The target was the L-amino acid N-acyltransferase YncA from Intrasporangiaceae.

Target sequence: MPQPEQQQVLVRDATSADGEAVADVFLAARHTAMPWLWSPRTEEEVRWWFGGLPERTDGRVLVAERDGAVVGFAEVLPGELNHLYVDPQAQGGGVGTALFSRATELEPEGFELWTFQRNARARAFYEARGCREVYETDGADNEEREPDVRIAWAPA

Starting minibinder sequence: MSLSDLSSEDVREVLDIIAADPDLAEAFLAIEEKSPIAARFHLLRIAKAFAKDRSKGSPEFEKALRFLRRNGEFILNNPNGRPFGSF

The predicted pose of the binder on its target:
């Protein structure tokens, strides 16, 4: 069955052993999707913080595997999709959809999330999955000082 | 009260180190007020770095303290803001 698994996405709960891969995905995904984004955090700080995400979450951290490699992750809190990132090299494989679908199963009554206003790909991704944009900000309350948008998902 | 849930002797020693430095204590309390779990994560990582070399001056210990201070500073400068990693 390795060839079907090479083409299929498996979503599972993260363990502490996934921390480095989670950090790798976060850095790669943000750099590719948002090369314009200034970050107040060094790569070392990001790796330290996201390397510990499975240990420090007060919700669920999911990883998406393809061919035995972690290629995406999500953090789902009560009422919040806090993170959803996909490795750029895993494009076109349904990884983001698989993670989003598990978030809707974990939080079936709905959730909200943030994304930056300039991240057109993320906004289109959420719109295609039935999310709605609720309000925009000037970015004053995020560390990057980058305008973001609050997005809501609710069951049909 | 979330700090009282930690039982390791290394954790207790690290708590004493934090409490003895007013700036670290302020940072830690600011983090804990926003997220007891994040505060515990900082404490455990500082304790693991401390236990590895049993040294306050090790590069890993100093790095862990720097990240505690940095996260505390972001919270104290942005009391209504979202903590690092909320995106």
């Amino acid at each position: 069955m390795p060839q079907p698994e090479q083409q299929q996405v498996l979503v599972r709960d993260a363990t502490s052993a996934d921390g480095e891969a989670v950090a790798d995905v976060f850095l790669a995904a943000r750099h590719t999707a948002m090369p314009w984004l200034w970050s107040p955090r060094t790569e070392e700080e990001v790796r330290w913080w996201f390397g510990g995400l499975p240990e420090r979450t007060d919700g669920r951290v999911l990883v998406a595997e393809r061919d035995g490699a972690v290629v995406g992750f999500a953090e789902v809190l009560p009422g919040e999709l806090n993170h959803l990132y996909v490795d750029p090299q895993a494009q076109g494989g349904g990884v983001g959809t698989a993670l989003f679908s598990r978030a809707t199963e974990l939080e079936p009554e709905g959730f909200e999330l943030w994304t930056f206003q300039r991240n057109a790909r993320a906004r289109a991704f959420y719109e295609a999955r039935g999310c709605r944009e609720v309000y925009e900000t000037d970015g004053a309350d995020n560390e990057e000082r980058e305008p973001d948008v609050r997005i809501a998902w609710a069951p049909a | 009260m979330s700090l009282s849930d930690l039982s390791s002797e290394d954790v207790r020693e690290v708590l004493d180190i934090i409490a003895a430095d007013p700036d670290l204590a302020e940072a830690f309390l600011a983090i804990e007020e926003k997220s007891p779990i994040a505060a515990r994560f900082h404490l455990l990582r500082i304790a693991k770095a401390f236990a590895k070399d049993r040294s306050k001056g090790s590069p890993e210990f100093e790095k862990a303290l720097r990240f505690l201070r940095r996260n505390g500073e972001f919270i104290l400068n942005n009391p209504n803001g979202r903590p690092f990693g909320s995106f």

All structures were modelled, and all effects on binding were predicted from those models rather than measured.

## Round 1: F41Y+S86D

The F41Y+S86D variant ranked lower than the starting sequence. In the binder's third helix, Phe41 had rested against target Trp48, Trp49, Gly52 and Arg56, while Ser86, in the C-terminal loop, only grazed target Asn82, His83 and Trp114. The variant could not be placed reliably. Either the added hydroxyl or the new negative charge may have been responsible.

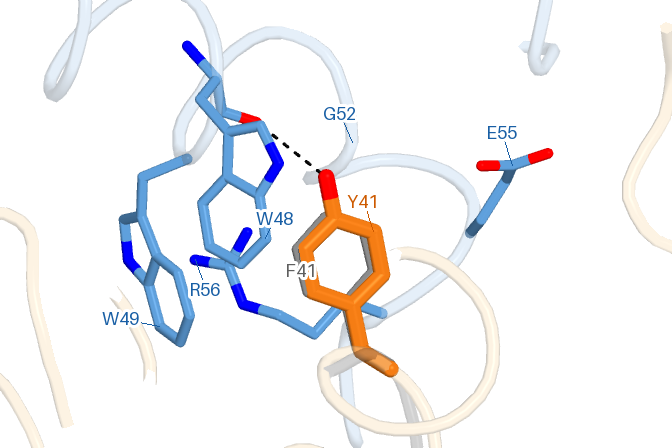
F41Y is shown near target Trp48, Trp49 and Arg56, with the old side chain gray, the new one orange and target residues blue. Each close-up shows one of several predicted models, with close polar atoms joined by dashes; only those that persist from model to model count as bonds in the text.

## Round 2: R82A

R82A was predicted to bind worse. Binder Arg82, in the C-terminal loop, had lain against target Trp114, formed a salt bridge with Asp148 and shared a backbone hydrogen bond with Asp141. Alanine offers neither the reach nor the charge for those side-chain interactions, which probably explains why no dependable binding mode emerged.

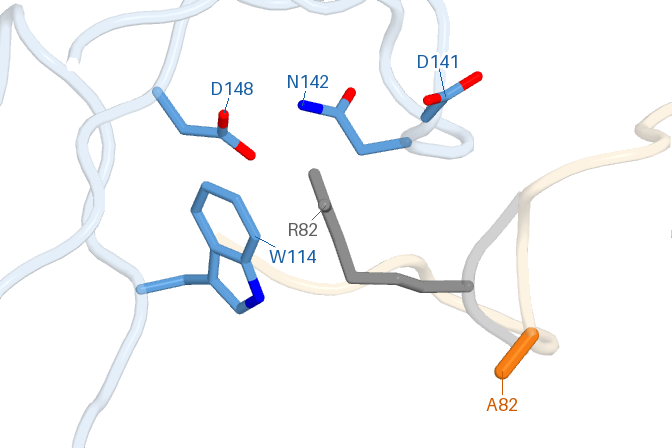
R82A, laid onto the parent's pose, is shown with target Trp114, Asp141 and Asp148.

## Round 3: F67L+F87L

F67L+F87L underperformed badly in silico. Phe67, in the binder's fourth helix, had contacted target Glu44, Glu45 and Trp48. The terminal Phe87 had leaned on target Trp114 and made a backbone hydrogen bond to Tyr85. Both mutations removed an aromatic ring beside a tryptophan, but the modelled complex was uncertain and their effects could not be separated.

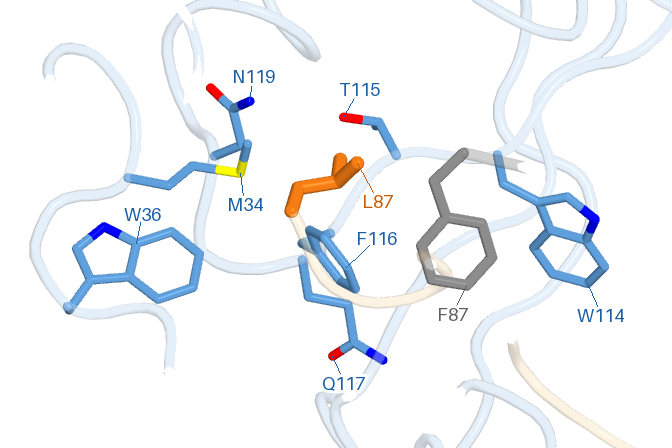
F87L, laid onto the parent's pose, is shown with target Met34, Trp36, Trp114 and Phe116.

## Round 4: K63H+F74A

Together, K63H+F74A ranked far lower. Both positions lie in the binder's fourth helix, where Lys63 had formed a salt bridge with target Glu44 and Phe74 had covered target Pro40, Arg41 and Glu143. No reliable pose was found. Losing the large ring was a plausible cause, although neither mutation was tested alone.

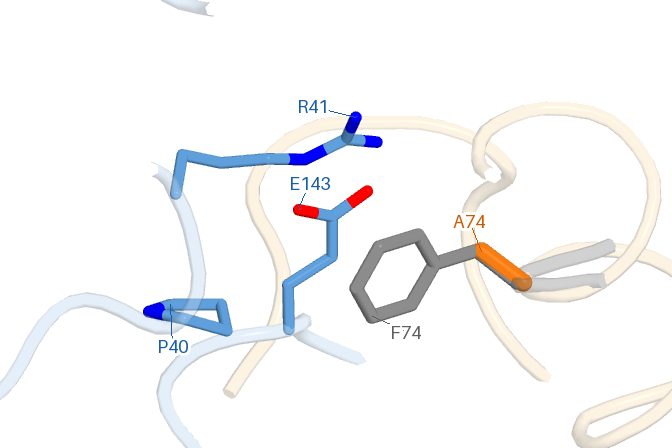
F74A, laid onto the parent's pose, is shown with target Pro40, Arg41 and Glu143.

## Round 5: F41M

F41M was predicted to bind much worse, and its placement was unresolved. Methionine kept binder position 41 hydrophobic but replaced a flat, rigid ring with a flexible chain. The result suggested that the surface around target Trp48, Trp49 and Gly52 needed shape as well as nonpolar character.

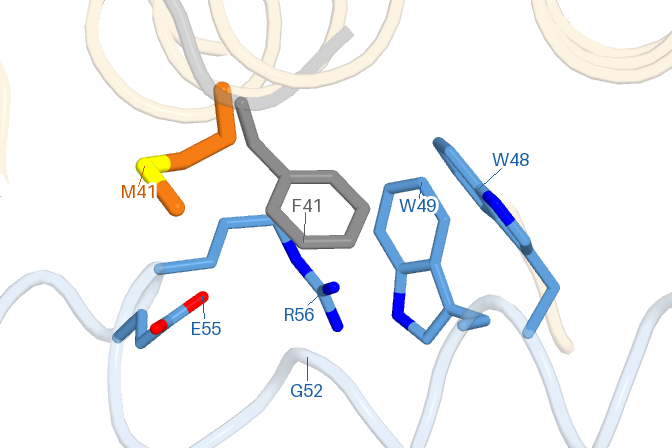
F41M is shown beside target Trp48, Trp49, Gly52 and Arg56.

## Round 6: F41L

F41L also ranked far below the parent sequence, again without a trustworthy pose. A branched side chain thus served no better than methionine beside the target's tryptophans. The tyrosine variant had lost less ground despite carrying a second mutation, consistent with a preference for an aromatic ring at binder position 41.

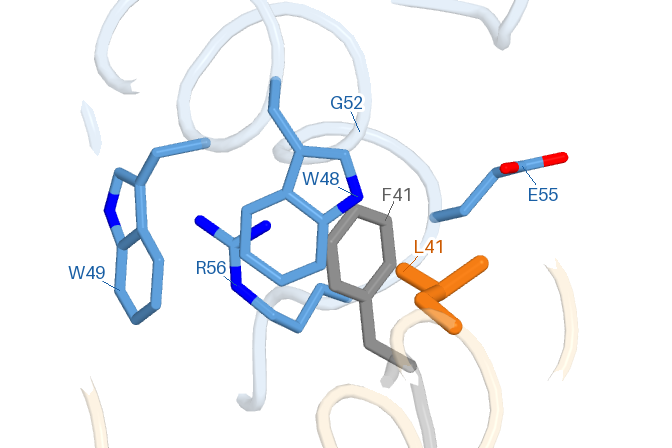
F41L is shown beside target Trp48, Trp49, Gly52 and Arg56.

## Round 7: R70Y

With R70Y, predicted binding became much worse. Arg70, in the binder's fourth helix, had formed a salt bridge with target Glu45 and a hydrogen bond to the backbone of Pro40, despite sitting near the like-charged Arg41. The variant had no well-defined pose. Those polar contacts presumably mattered more than any repulsion that tyrosine relieved.

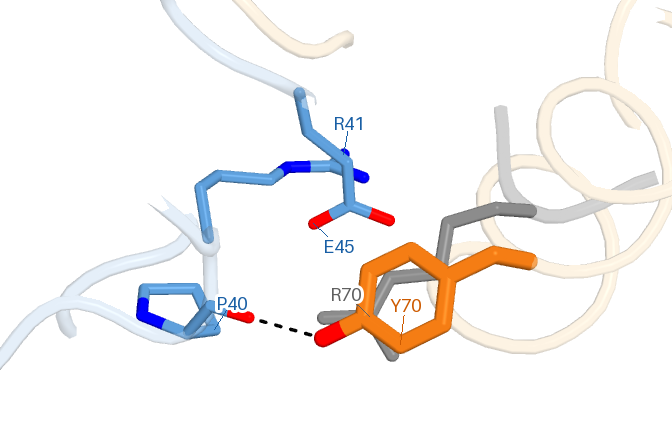
R70Y is shown with target Pro40, Arg41 and Glu45.

## Round 8: K63N+N78E

The K63N+N78E pair underperformed the parent sequence by a wide margin in silico. It removed the binder charge that paired with target Glu44 and replaced loop residue Asn78, which had hydrogen-bonded to target Arg145. Glutamate could in principle pair with that arginine, but target Asp141 is also nearby. The pose was too uncertain to implicate either mutation.

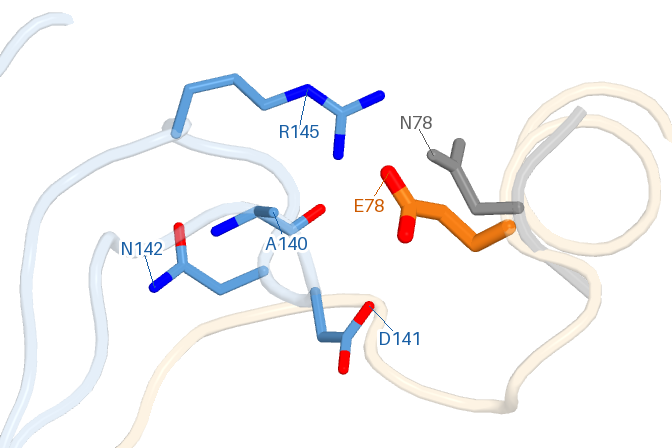
N78E, laid onto the parent's pose, is shown with target Asp141, Asn142 and Arg145.

## Round 9: G81K

G81K ranked far lower. Binder Gly81 had made only marginal contact with target Asp141, so lost contacts did not explain the result, and the variant could not be positioned reliably. Glycine permits backbone angles that lysine disfavors, and the binder's loop may have needed these to present the neighboring Arg82.

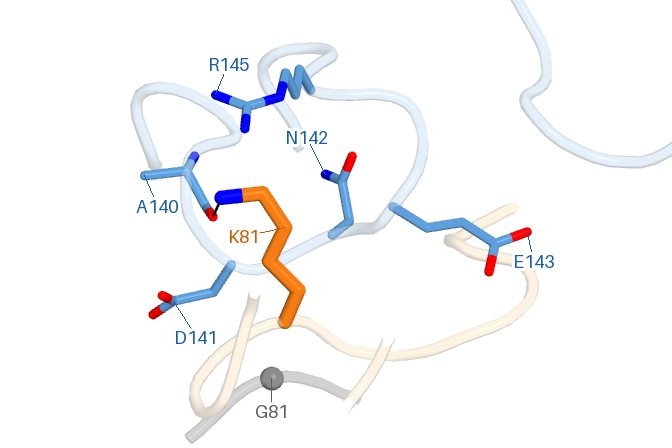
G81K is shown near target Asp141, Asn142, Glu143 and Arg145.

## Round 10: R45L

R45L was predicted to bind better and became the new parent sequence. In the binder's third helix, Arg45 had lain against target Trp48 and formed a salt bridge with Glu55. Leucine kept only the tryptophan contact, suggesting that a compact nonpolar group suited this spot better than a long charged one.

Elsewhere, binder Phe67 exchanged target Glu44 for Trp49, and Phe74 reached target Asn142. Binder His42 left target Trp48, and Arg66 lost its salt bridge with target Glu44.

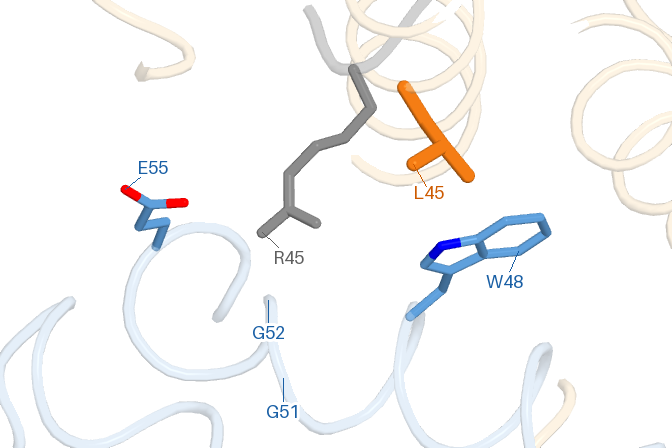
R45L is shown with target Trp48, Gly52 and Glu55.

## Round 11: F84I

Added to the R45L parent, F84I ranked lower. Phe84, in the binder's C-terminal loop, had contacted target Arg41, Val46 and Trp49, whereas isoleucine retained only Trp49. The smaller side chain apparently could not span this largely hydrophobic pocket.

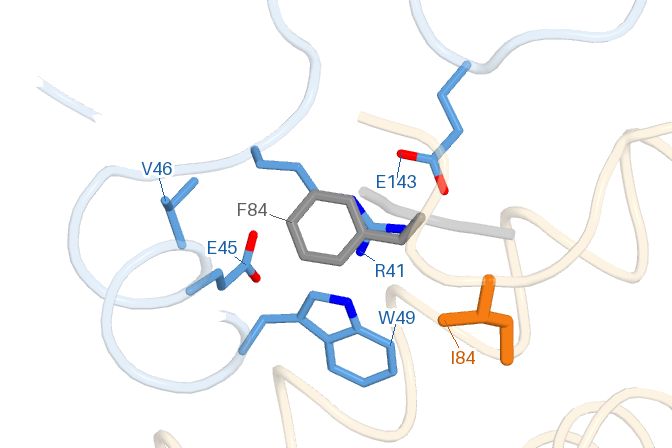
F84I is shown with target Arg41, Val46 and Trp49.

## Round 12: A64G

A64G outperformed the parent sequence in silico and was carried forward with R45L. Position 64, in the binder's fourth helix, only skimmed target Trp48 with either residue, so its own contacts did not explain the gain.

Removing the methyl group may have let the binder settle differently. Binder Leu3 gained contact and a backbone hydrogen bond with target Glu55, and Phe41 exchanged target Trp48 for Leu53. Binder Ile37 and Arg70 ceased to rest against target Arg56 and Glu45, respectively.

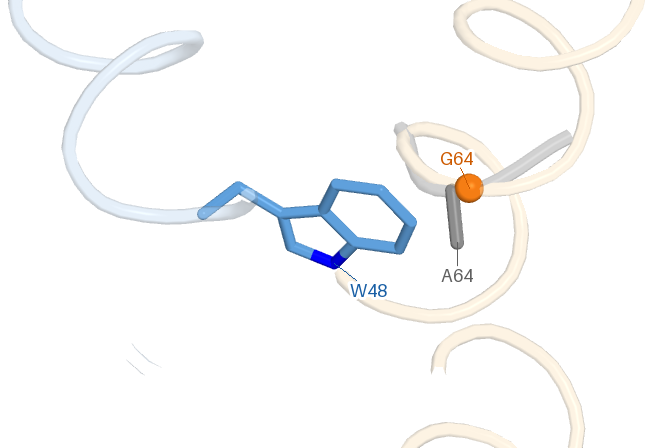
A64G is shown beside target Trp48, with the old binder laid onto the new pose.

## Round 13: M1H+N71F

M1H+N71F was predicted to bind much worse than the R45L+A64G parent. Binder Met1 had only brushed target Glu55, while Asn71, in the fourth helix, had hydrogen-bonded to target Arg41. No credible pose remained. Replacing that small polar group with a bulky ring seemed the likelier cause, though it was not isolated.

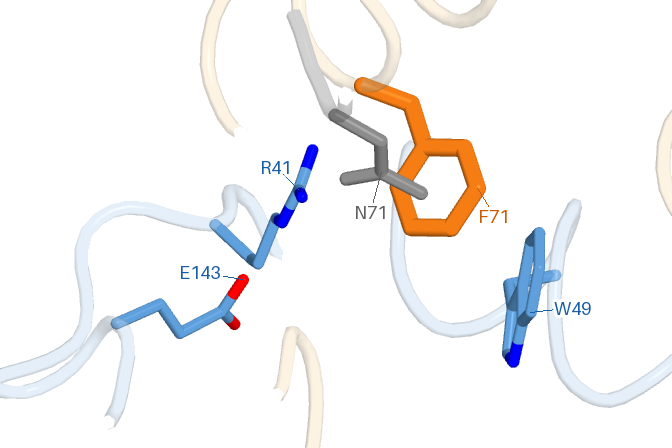
N71F is shown with target Arg41, Trp49 and Glu143.

## Round 14: I46A+N71Y

I46A+N71Y ranked far lower, with the binding mode undetermined. Alanine shortened a side chain in the binder's third helix that had contacted target Trp48, and tyrosine replaced the asparagine bonded to target Arg41. Both aromatic substitutions at position 71 had now accompanied large losses, hinting at limited room there, but each came with another mutation.

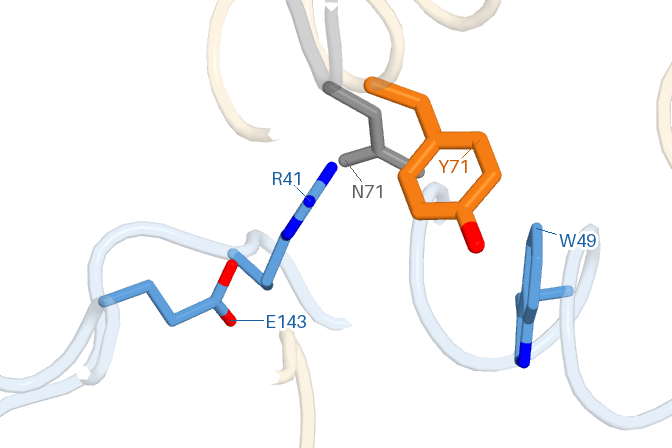
N71Y is shown with target Arg41, Trp49 and Glu143.

## Round 15: F84I

F84I, this time on the R45L+A64G parent, again underperformed in silico. Binder Phe84 had contacted target Phe26, Arg41, Val46 and Phe50, with a backbone hydrogen bond to Glu143. Isoleucine reached only Arg41 and Trp49, and binder Phe67 and Phe74 also lost contacts. Restored polar links from binder Arg66 to target Glu44 and from binder Asn78 to target Arg145 evidently did not make up for the poorer filling of the pocket.

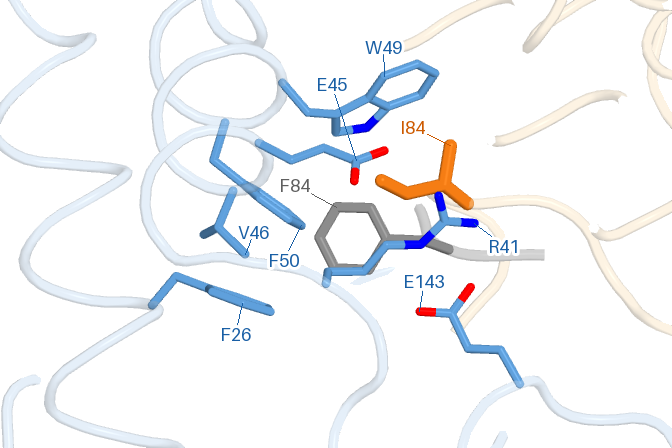
F84I is shown among target Phe26, Arg41, Val46, Trp49 and Phe50.

## Round 16: K63A

K63A ranked about level with the parent sequence and was not retained. Alanine still touched target Glu44 but gave up the lysine's salt bridge and its contact with Trp48. Binder Arg66 paired with Glu44 instead, which may have compensated, amid other small rearrangements. Lys63 thus appeared dispensable in this background, casting suspicion on F74A and N78E in rounds 4 and 8 without establishing their role.

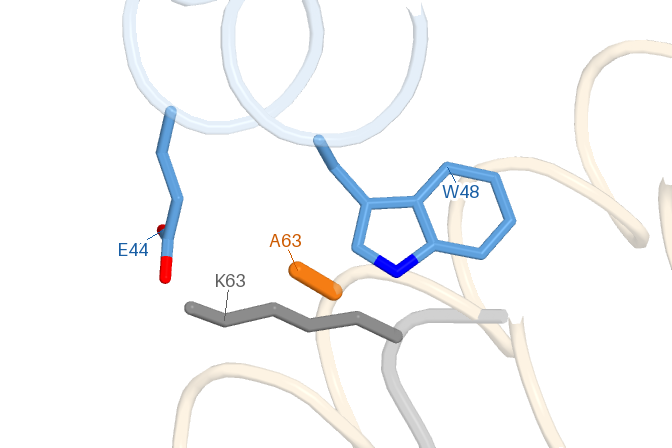
K63A is shown with target Glu44 and Trp48.

## Round 17: I37T+H42I

The I37T+H42I variant was predicted to bind better and became the parent sequence. Both positions lie in the binder's third helix. Thr37 kept isoleucine's contact with target Asp58 and added a hydrogen bond to it, while Ile42 offered target Trp49 a nonpolar neighbor in place of histidine. Each change matched the local chemistry, but neither could be credited alone.

Among other shifts, binder Glu60 gained a backbone hydrogen bond to target Trp48 and Arg66 paired with target Glu44, while Phe41, Phe67 and Phe74 gave up some contact.

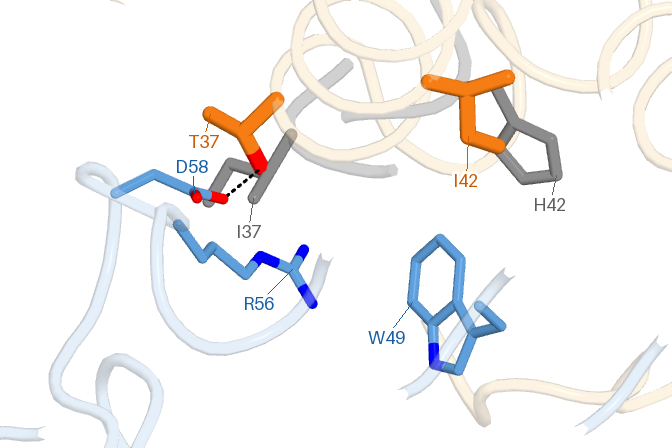
I37T+H42I is shown with target Trp49, Arg56 and Asp58.

## Round 18: F84N+G85E

F84N+G85E ranked far lower and was discarded. Binder Phe84 had occupied the pocket of target Phe26, Arg41, Val46, Trp49 and Phe50, whereas asparagine merely grazed Trp114. The backbone hydrogen bond at binder position 85 moved from target Asn82 to His83, and the whole pose shifted, detaching binder Leu3 from target Glu55. Vacating the pocket was a likely cause, given the F84I results, although G85E may have contributed.

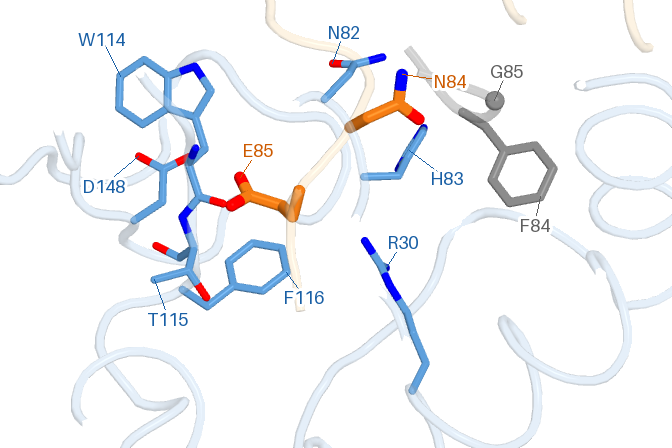
F84N+G85E is shown with target Asn82, His83 and Trp114, with the old binder laid onto the new pose.

## Final design and target preferences

The best design was I37T+H42I+R45L+A64G, which ranked far higher than the starting sequence and had a confidently modelled interface.

Final sequence: MSLSDLSSEDVREVLDIIAADPDLAEAFLAIEEKSPTAARFILLLIAKAFAKDRSKGSPEFEKGLRFLRRNGEFILNNPNGRPFGSF

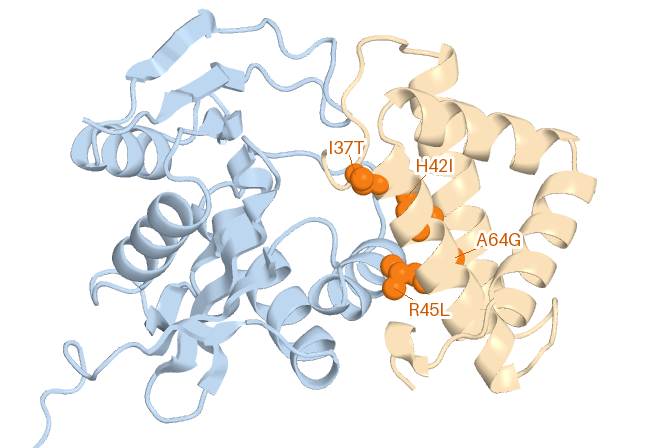
The final complex is shown with the target pale blue, the binder pale orange and the mutated side chains as orange spheres.

The predictions favored a hydrophobic binder face against target Trp48 and Trp49, formed by Phe41, Ile42, Leu45, Ile46 and Phe67. Single mutations supported an aromatic ring at 41 and leucine over arginine at 45. They also favored phenylalanine at 84, filling the pocket lined by target Phe26, Val46, Trp49 and Phe50, and glycine at 64 and 81.

Around this core, the predictions favored binder arginines at 70, facing target Glu45 and the Pro40 backbone, and at 82, facing target Trp114 and Asp148. Support for a hydroxyl at binder position 37 near target Asp58, and for keeping binder Phe67, Asn71, Phe74, Asn78 and Phe87, came only from paired mutations. Not every salt bridge was needed, since those of binder Arg45 and Lys63 could be removed without predicted loss.

The changes to avoid, by these predictions, were aliphatic residues at 41, smaller or polar residues at 84, loss of either arginine at 70 or 82, lysine at 81 and, less certainly, aromatic rings at 71.